The starting design is a 73-residue minibinder that lies against a thioredoxin family protein from Sulfurimonas, possibly a single domain of it.

Target sequence: MKYFLILLALSLSLFADSIEWNKDYKTAVEKAKKTDKLVFVFITSKDCKFCKKLKETTLEDKNIVQKINKAYSSVIVMKDKDFFPSKLNAKATPMLYFLDKNENIIDYSLGYWDVADFNFILKDVQKRYLKGMKK

Starting binder: GSARFKLYLNKSIEEIREILEILLVQFLRQSSDDDDDDKPKKKSFLERISKWTKKELVEFLLDNFGDQIDIPD

Modelled complex:
């Protein structure tokens, strides 16, 4: 029993099972600067069923989790409750913003999208980011 | 209609158009490998919906994107 619990704990430490959400927007930006990552902002609202669906289905996909944790410092914020810059417009939710570490908007996405569509969204964000970095 | 339909009719027509524009641009990007070549399709469609009533815009939004978004109060 003792060695089983130790092996289980080691197994859990080898994999990130979920997106590493920062506590607030400012912390997410600070971590992005410190680790040279982008910023992923997930804007929710009260009683948002499609925010829940996105968070509990698409954003639990192991490949998406790996891609987001590798490239982004991430945060969930609730409209009308949590701080985020006013330029991050969220007239409907779920609203996602992809920022560079200096808080410039690279791209955005509105709505629930499944794993296949979300993988395309992530590829397009990287394409836009690299294009904006070109001379 | 539905409770969502009535709720969304209380939003301004400008707000509904803005939401639709974001969703339609995003949808067109996913159906095309060349994002820059879709500008004429986006402009033509946006010109078409500029003539719709708010009721028609909300119906279209719910029919096509109603299982993807929530508009908060």

The binder's second helix runs from the target's Asn89–Ala92 loop, across the strand carrying Tyr108 and Leu110, to Trp113 and the acidic Asp107, Asp117 and Asp124. The binder's C-terminal loop reaches a neighbouring patch, making backbone hydrogen bonds with the target's Thr93 and Tyr112 beside Cys48 and Phe50.

All structures and binding changes here are computed from modelled interfaces, and none is measured. Each round alters the incumbent, the best design so far, and is judged against it. Replaced residues are always the binder's, and the partners they touch are the target's.

## Round 1

I19V and I22T shrink two helix residues: Ile19, against the target's Lys91 and Ala92, and Ile22, against Tyr108 and Leu110. The variant ranks lower. Both keep their partners, so the likely cost is a looser, less hydrophobic fit.

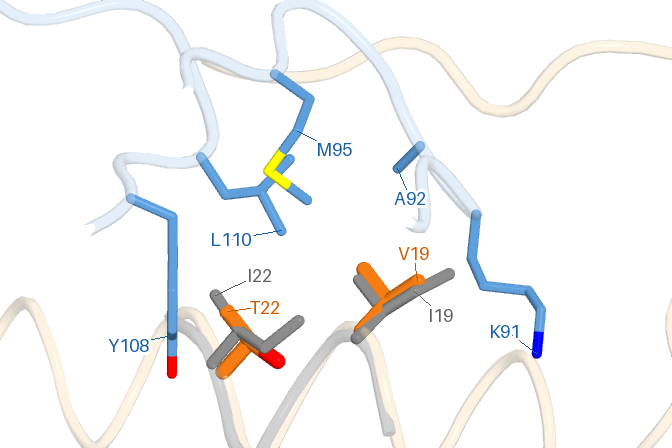
I19V and I22T near the target's Lys91, Ala92, Tyr108 and Leu110, with old side chains gray, new ones orange and target residues blue. The close-ups each come from a single predicted structure, whose polar contacts are dashed; some don't hold up in repeat predictions, and the text doesn't count them.

## Round 2

Q68I and I71Q change the C-terminal loop, where Gln68 hydrogen-bonds to the target's Tyr112 backbone and Ile71 grazes Lys91 and Ala92. Predicted binding is much weaker. Ile68 rests against Gly111, Tyr112 and Trp113, but only its main chain can hydrogen-bond, and Gln71 has no steady partner. The binder's Asp67 and Pro72 also lose their contacts, suggesting that the loop shifts, despite new salt bridges elsewhere.

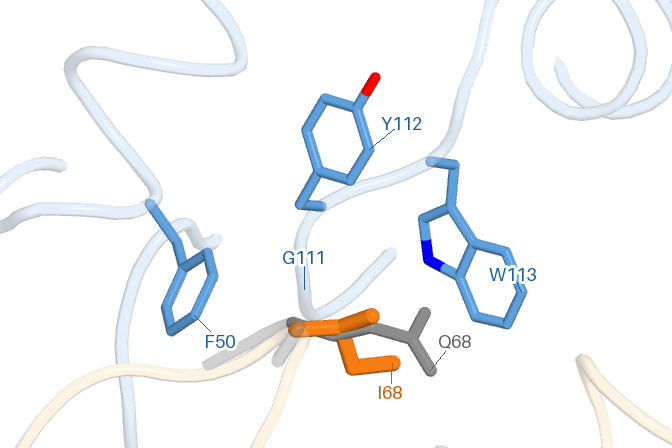
Q68I beside the target's Gly111, Tyr112 and Trp113.

## Round 3

R29H and D70N each remove a charge. Arg29 forms salt bridges with the target's Asp107 and Asp124, while Asp70 sits against Cys48 and Phe50 and hydrogen-bonds to the Lys49 and Phe50 backbone. The pair is predicted to weaken binding. His29 loses hold of the target, and Asn70 keeps only the main-chain bond to Thr93. Backbone amides suit a carboxylate, as the aspartates suit arginine, so either loss could be responsible.

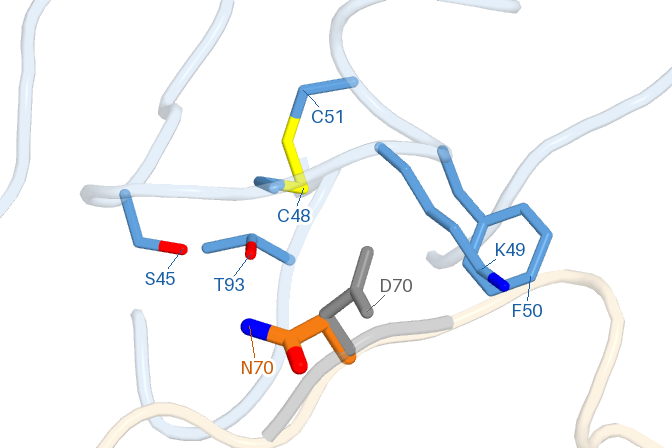
D70N among the target's Cys48, Lys49, Phe50 and Thr93.

## Round 4

I19L reshapes the residue against the target's Lys91 and Ala92, and Q30F puts a ring where glutamine meets Trp113 and Asp117. The result is inferior by the score. Phe30 adds Phe120 and Ile121 as partners, but Leu19 lets go of Lys91, and the binder's Glu18 no longer lies against it. That loosening may outweigh the added hydrophobic contact.

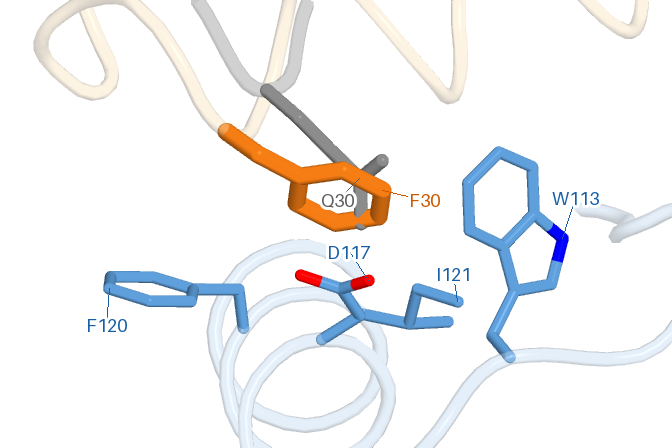
Q30F with the target's Trp113, Asp117, Phe120 and Ile121.

## Round 5

I19V returns, now with I69R and D70K. Ile19 touches the target's Lys91 and Ala92, Ile69 touches Leu110, and Asp70 binds the Lys49–Phe50 backbone. This design ranks far lower, and the model cannot place it reliably. Plausibly, arginine suits a hydrophobic contact poorly, and lysine cannot accept the hydrogen bonds that aspartate did.

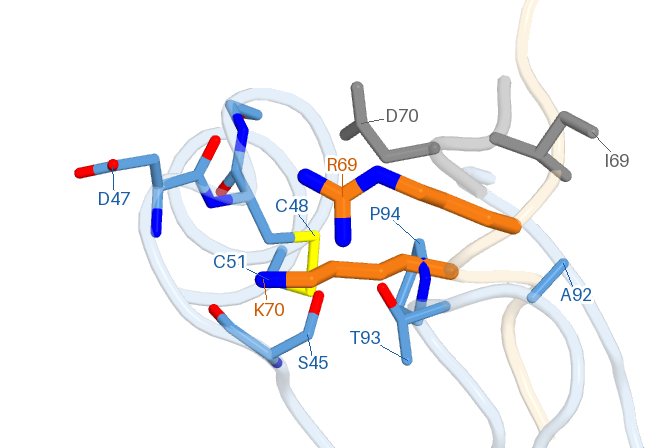
D70K and I69R, laid onto the earlier design's pose, near the target's Cys48, Lys49, Ala92 and Thr93.

## Round 6

Q30I, Q68K and I69V replace the residues touching, respectively, the target's Trp113 and Asp117, the Tyr112 backbone, and Leu110. Predicted binding is stronger, and all three pass into the new incumbent. Ile30 adds Ile121 to its partners, Lys68 keeps the main-chain bond to Tyr112 while leaning on Trp113, and Val69 stays on Leu110. The binder's Glu18 also gains a salt bridge to the target's Lys91. Better coverage around Trp113 may explain the gain, though no single replacement can be credited.

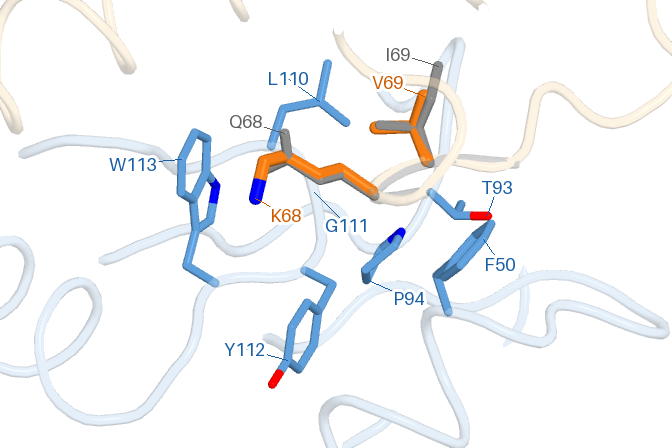
Q68K and I69V near the target's Leu110, Tyr112 and Trp113.

## Round 7

Q26R comes with W52M. Gln26 touches the target's Trp113 and hydrogen-bonds to Ser109 and the Leu110 backbone; Trp52 has no regular partner. The variant ranks higher and becomes the incumbent, carrying both replacements.

Arg26 forms salt bridges with Asp107 and Asp124, hydrogen-bonds to the Tyr108 backbone, and lies along Trp113 and Ile121. The binder's Lys68 adds a hydrogen bond to the target's Tyr112 backbone. Met52 stays off the interface, so arginine is the likelier cause: its long stem suits the hydrophobic surface and its charged tip the acids.

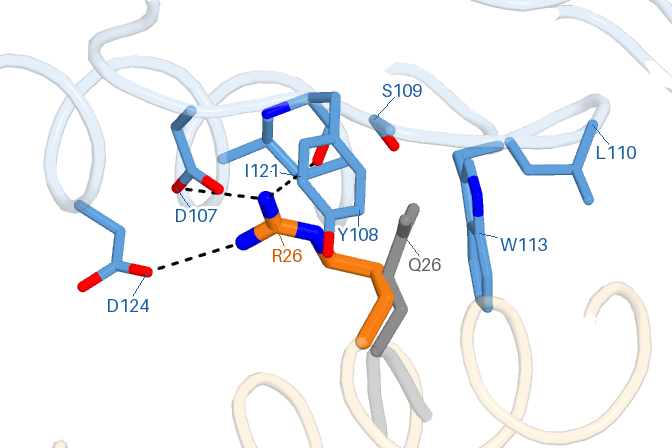
Q26R with the target's Asp107, Tyr108, Trp113, Ile121 and Asp124.

## Round 8

F27L alters a residue resting on the target's Trp113, while D35E and P40K alter two without steady contacts. Predicted binding is essentially unchanged, and the incumbent stays. Leu27 still meets Trp113, Glu35 only brushes Lys131, and Lys40 finds no partner. Position 27 seems not to need an aromatic ring.

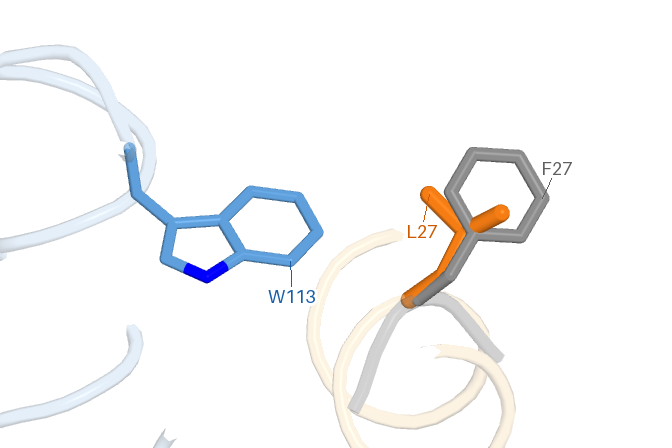
F27L beside the target's Trp113.

## Round 9

I22L changes the branching of the residue against the target's Tyr108 and Leu110, and D33S replaces a loop residue with no lasting contact. The design is inferior by the score. Leu22 keeps both partners and Ser33 gains none, while the binder's Lys68 loses its added bond to the target's Tyr112. Isoleucine may simply fit this strand better.

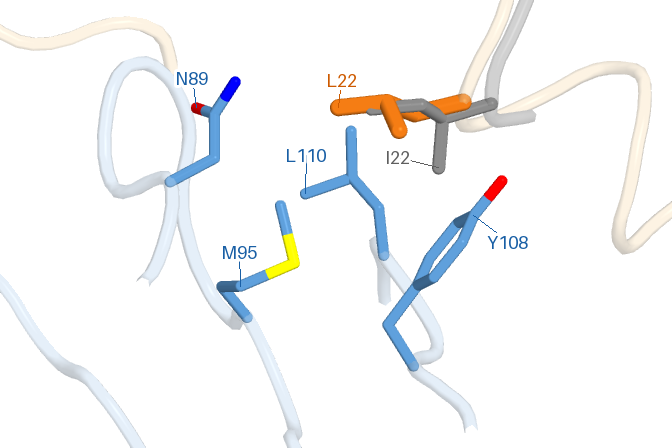
I22L near the target's Tyr108 and Leu110.

## Round 10

I19Y enlarges the residue on the target's Lys91 and Ala92, and D67Q neutralizes one that skims Phe50 and Tyr112. Together they are predicted to weaken binding sharply. Tyr19 extends to Leu110 and Gln67 settles on Phe50, but the binder's Glu18 and Pro72 stop resting against the target's Lys91 and Ser45, respectively. The ring may be too bulky to let its neighbours seat.

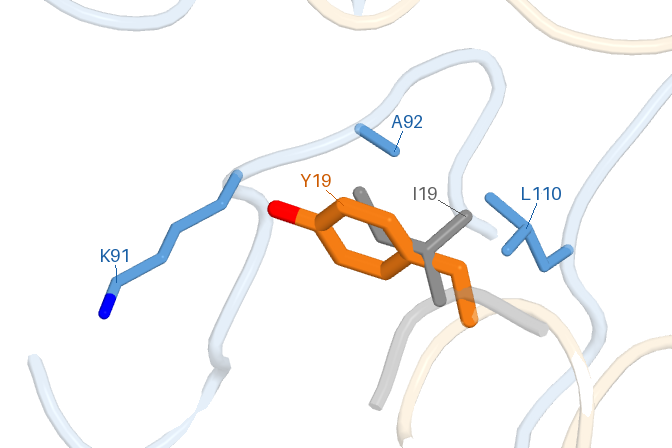
I19Y with the target's Lys91, Ala92 and Leu110.

## Round 11

R29F replaces an arginine paired with the target's Asp107 and Asp124, though also close to the like-charged Arg128. I71T changes a residue lightly touching Lys91 and Ala92. The variant ranks much lower. Phe29 makes no sustained contact, and Thr71 only skims Lys91. As with histidine in round 3, the lost salt bridges are the likely cost.

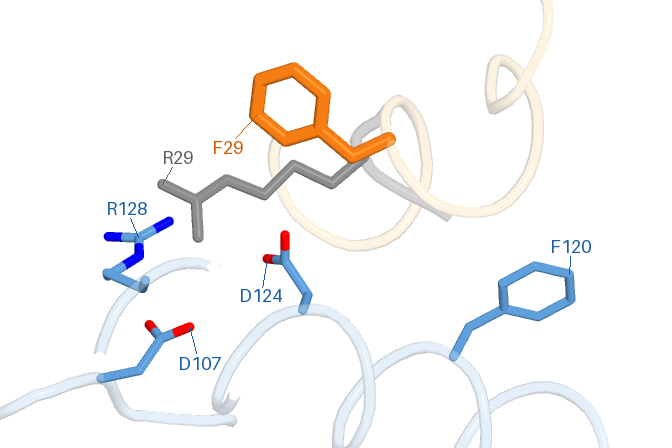
R29F near the target's Asp107, Asp124 and Arg128.

## Round 12

E15T changes a residue lying against the target's Lys91. G66P and I71V change two at the fringe, near Phe50 and near Lys91 and Ala92, respectively. The design ranks about level, so none is carried forward. Thr15 still meets Lys91, and Pro66 and Val71 remain marginal. Small gains and losses elsewhere appear to cancel.

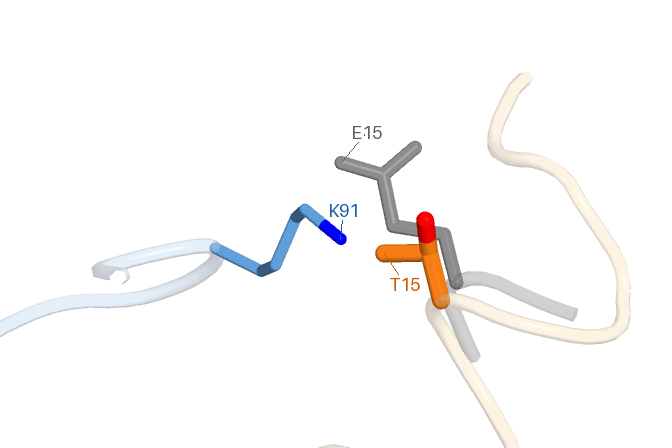
E15T beside the target's Lys91.

## Round 13

R26W, I30Y and D33F introduce three aromatics. Arg26 bridges the target's Asp107 and Asp124, Ile30 covers Trp113, Asp117 and Ile121, and Asp33 has no steady partner. Predicted binding is far weaker. Trp26 lies on Tyr108, Ser109 and Trp113 without salt bridges, Tyr30 leaves Trp113 and hydrogen-bonds to Asp124, and Phe33 stays unengaged. Added bulk apparently cannot make up for the lost charge pairing.

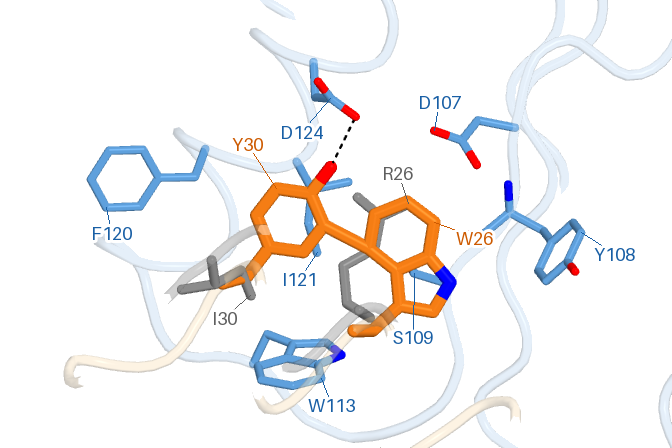
R26W and I30Y among the target's Asp107, Tyr108, Trp113, Ile121 and Asp124.

## Round 14

R26H and R29N replace both arginines that pair with the target's Asp107 and Asp124. The variant is greatly inferior by the score, and its position on the target is uncertain. Both new side chains are shorter and largely uncharged, which presumably leaves the acidic patch without a partner.

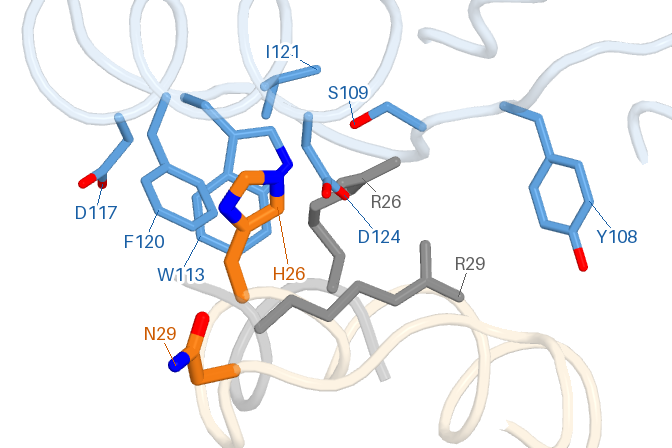
R26H and R29N, laid onto the earlier design's pose, near the target's Tyr108, Trp113 and Asp124.

## Round 15

L9E, in the first helix and without a steady contact, accompanies E15T at the target's Lys91 and I22L at Tyr108 and Leu110. This combination ranks lower. Glu9 finds no partner, Thr15 only grazes Lys91, and Leu22 keeps its contacts. The binder's Lys68 again loses its added bond to the target's Tyr112. Since E15T appeared in a neutral round, suspicion falls on I22L, shared with round 9.

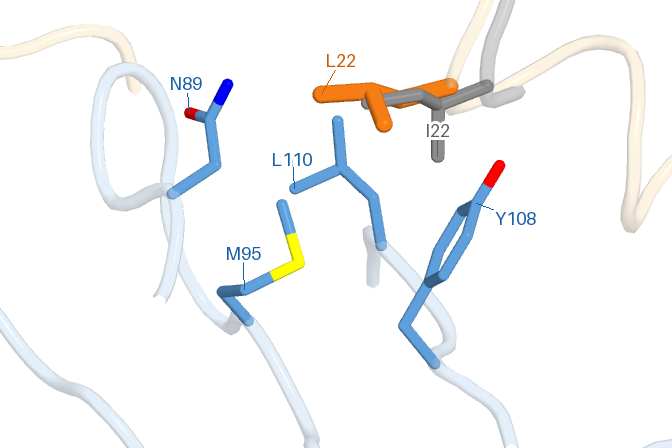
I22L with the target's Asn89, Met95, Tyr108 and Leu110.

## Round 16

E18A removes a side chain that hydrogen-bonds to the target's Asn89 and pairs with Lys91, while V69S puts a hydroxyl where valine meets Leu110. The replacements are predicted to weaken binding greatly, and no dependable binding mode emerges. Losing a polar anchor on the helix and a hydrophobic one on the loop may be too much at once.

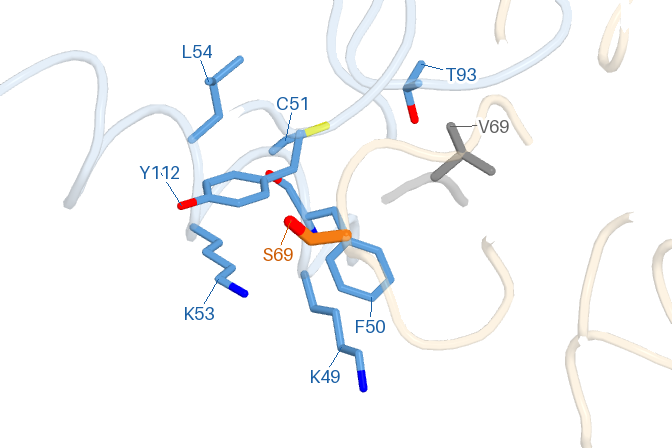
V69S, laid onto the earlier design's pose, near the target's Phe50, Thr93 and Tyr112.

## Round 17

L23N makes a contact with the target's Leu110 polar, and R26Q restores glutamine where arginine bridges Asp107 and Asp124. Predicted binding is much weaker. Asn23 still touches Leu110 and hydrogen-bonds to its backbone, and Gln26 resumes its original bonds to Ser109 and Leu110. These neutral bonds seem a poor exchange for the salt bridges and leucine's hydrophobic surface.

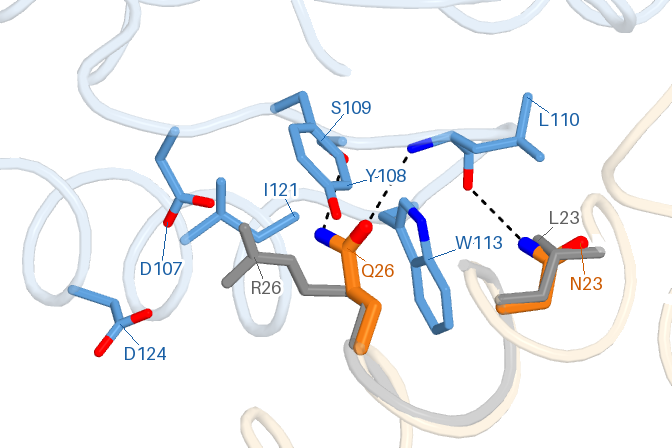
R26Q and L23N near the target's Asp107, Ser109, Leu110 and Asp124.

## Round 18

R26Y replaces the same bridging arginine, while D33R and D37L change loop residues with no regular target contact. The design ranks lower. Tyr26 lies on the target's Tyr108 and Trp113 and hydrogen-bonds to Ser109, Arg33 pairs with Asp117 and touches Phe120, and Leu37 stays free. The binder's Glu15, Ile19 and Ile22 each shed contact. The new salt bridge may offset only part of what is lost with Arg26.

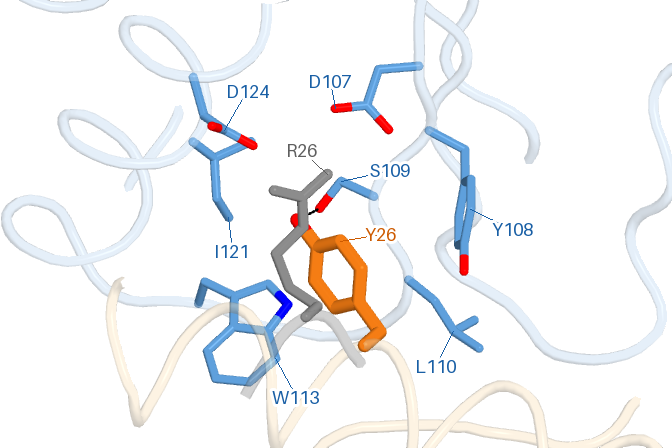
R26Y among the target's Asp107, Tyr108, Ser109, Trp113 and Asp124.

## Round 19

I22W enlarges the residue against the target's Tyr108 and Leu110, and K68E reverses the charge of one that binds the Tyr112 backbone and leans on Trp113. The variant is far inferior by the score, and the model settles on no reliable placement. Tryptophan may crowd the strand, and glutamate cannot donate a side-chain hydrogen bond, but their effects cannot be separated.

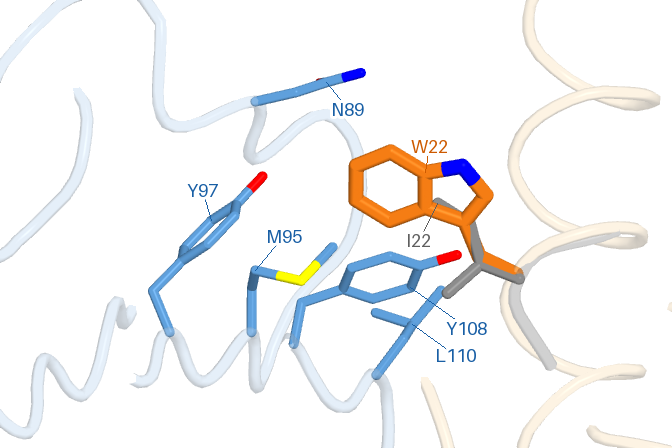
I22W near the target's Met95, Tyr97, Tyr108 and Leu110.

## What this target wants

The best design is the incumbent from round 7, which carries Q26R, Q30I, W52M, Q68K and I69V. It ranks higher than the start, and its interface is predicted with confidence.

Final binder: GSARFKLYLNKSIEEIREILEILLVRFLRISSDDDDDDKPKKKSFLERISKMTKKELVEFLLDNFGDKVDIPD

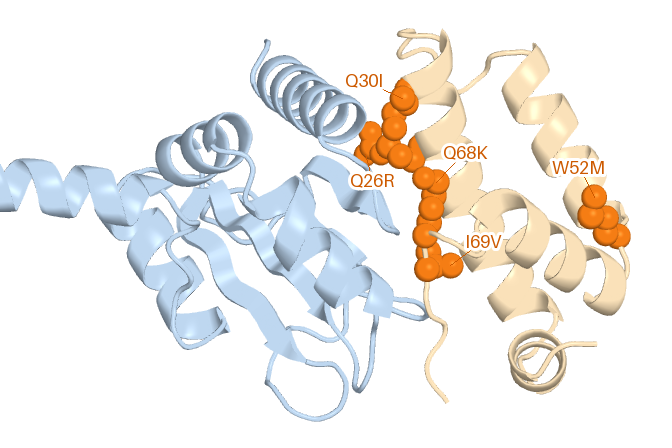
The whole final complex, with the target pale blue, the binder pale orange and side chains that differ from the start as orange spheres.

Since replacements always came in groups, the preferences at single positions are inferences. On the binder's helix, the predictions favor arginine at both 26 and 29, facing the target's Asp107 and Asp124. They favor medium-sized aliphatic residues beside them: Ile19 on the target's Lys91 and Ala92, Ile22 and Leu23 over Leu110, and Ile30 on Trp113 and Ile121. The binder's Glu18 supplies an acid for the target's Asn89 and Lys91.

In the binder's C-terminal loop, they favor a long hydrogen-bond donor such as lysine at 68, a small hydrophobic residue at 69, and aspartate at 70 for the target's Lys49–Phe50 backbone. Binder positions 15, 27, 66 and 71 appear to tolerate the modest changes of rounds 8 and 12.

The predictions argue against giving up either arginine, placing aromatics at 19, 22, 26, 29 or 30, or making 22, 23 or 69 polar. They also disfavor an acid at 68 and the loss of one at 18 or 70. Even swapping isoleucine for leucine at 19 or 22 goes with weaker predicted binding, so shape seems to matter there as much as hydrophobicity.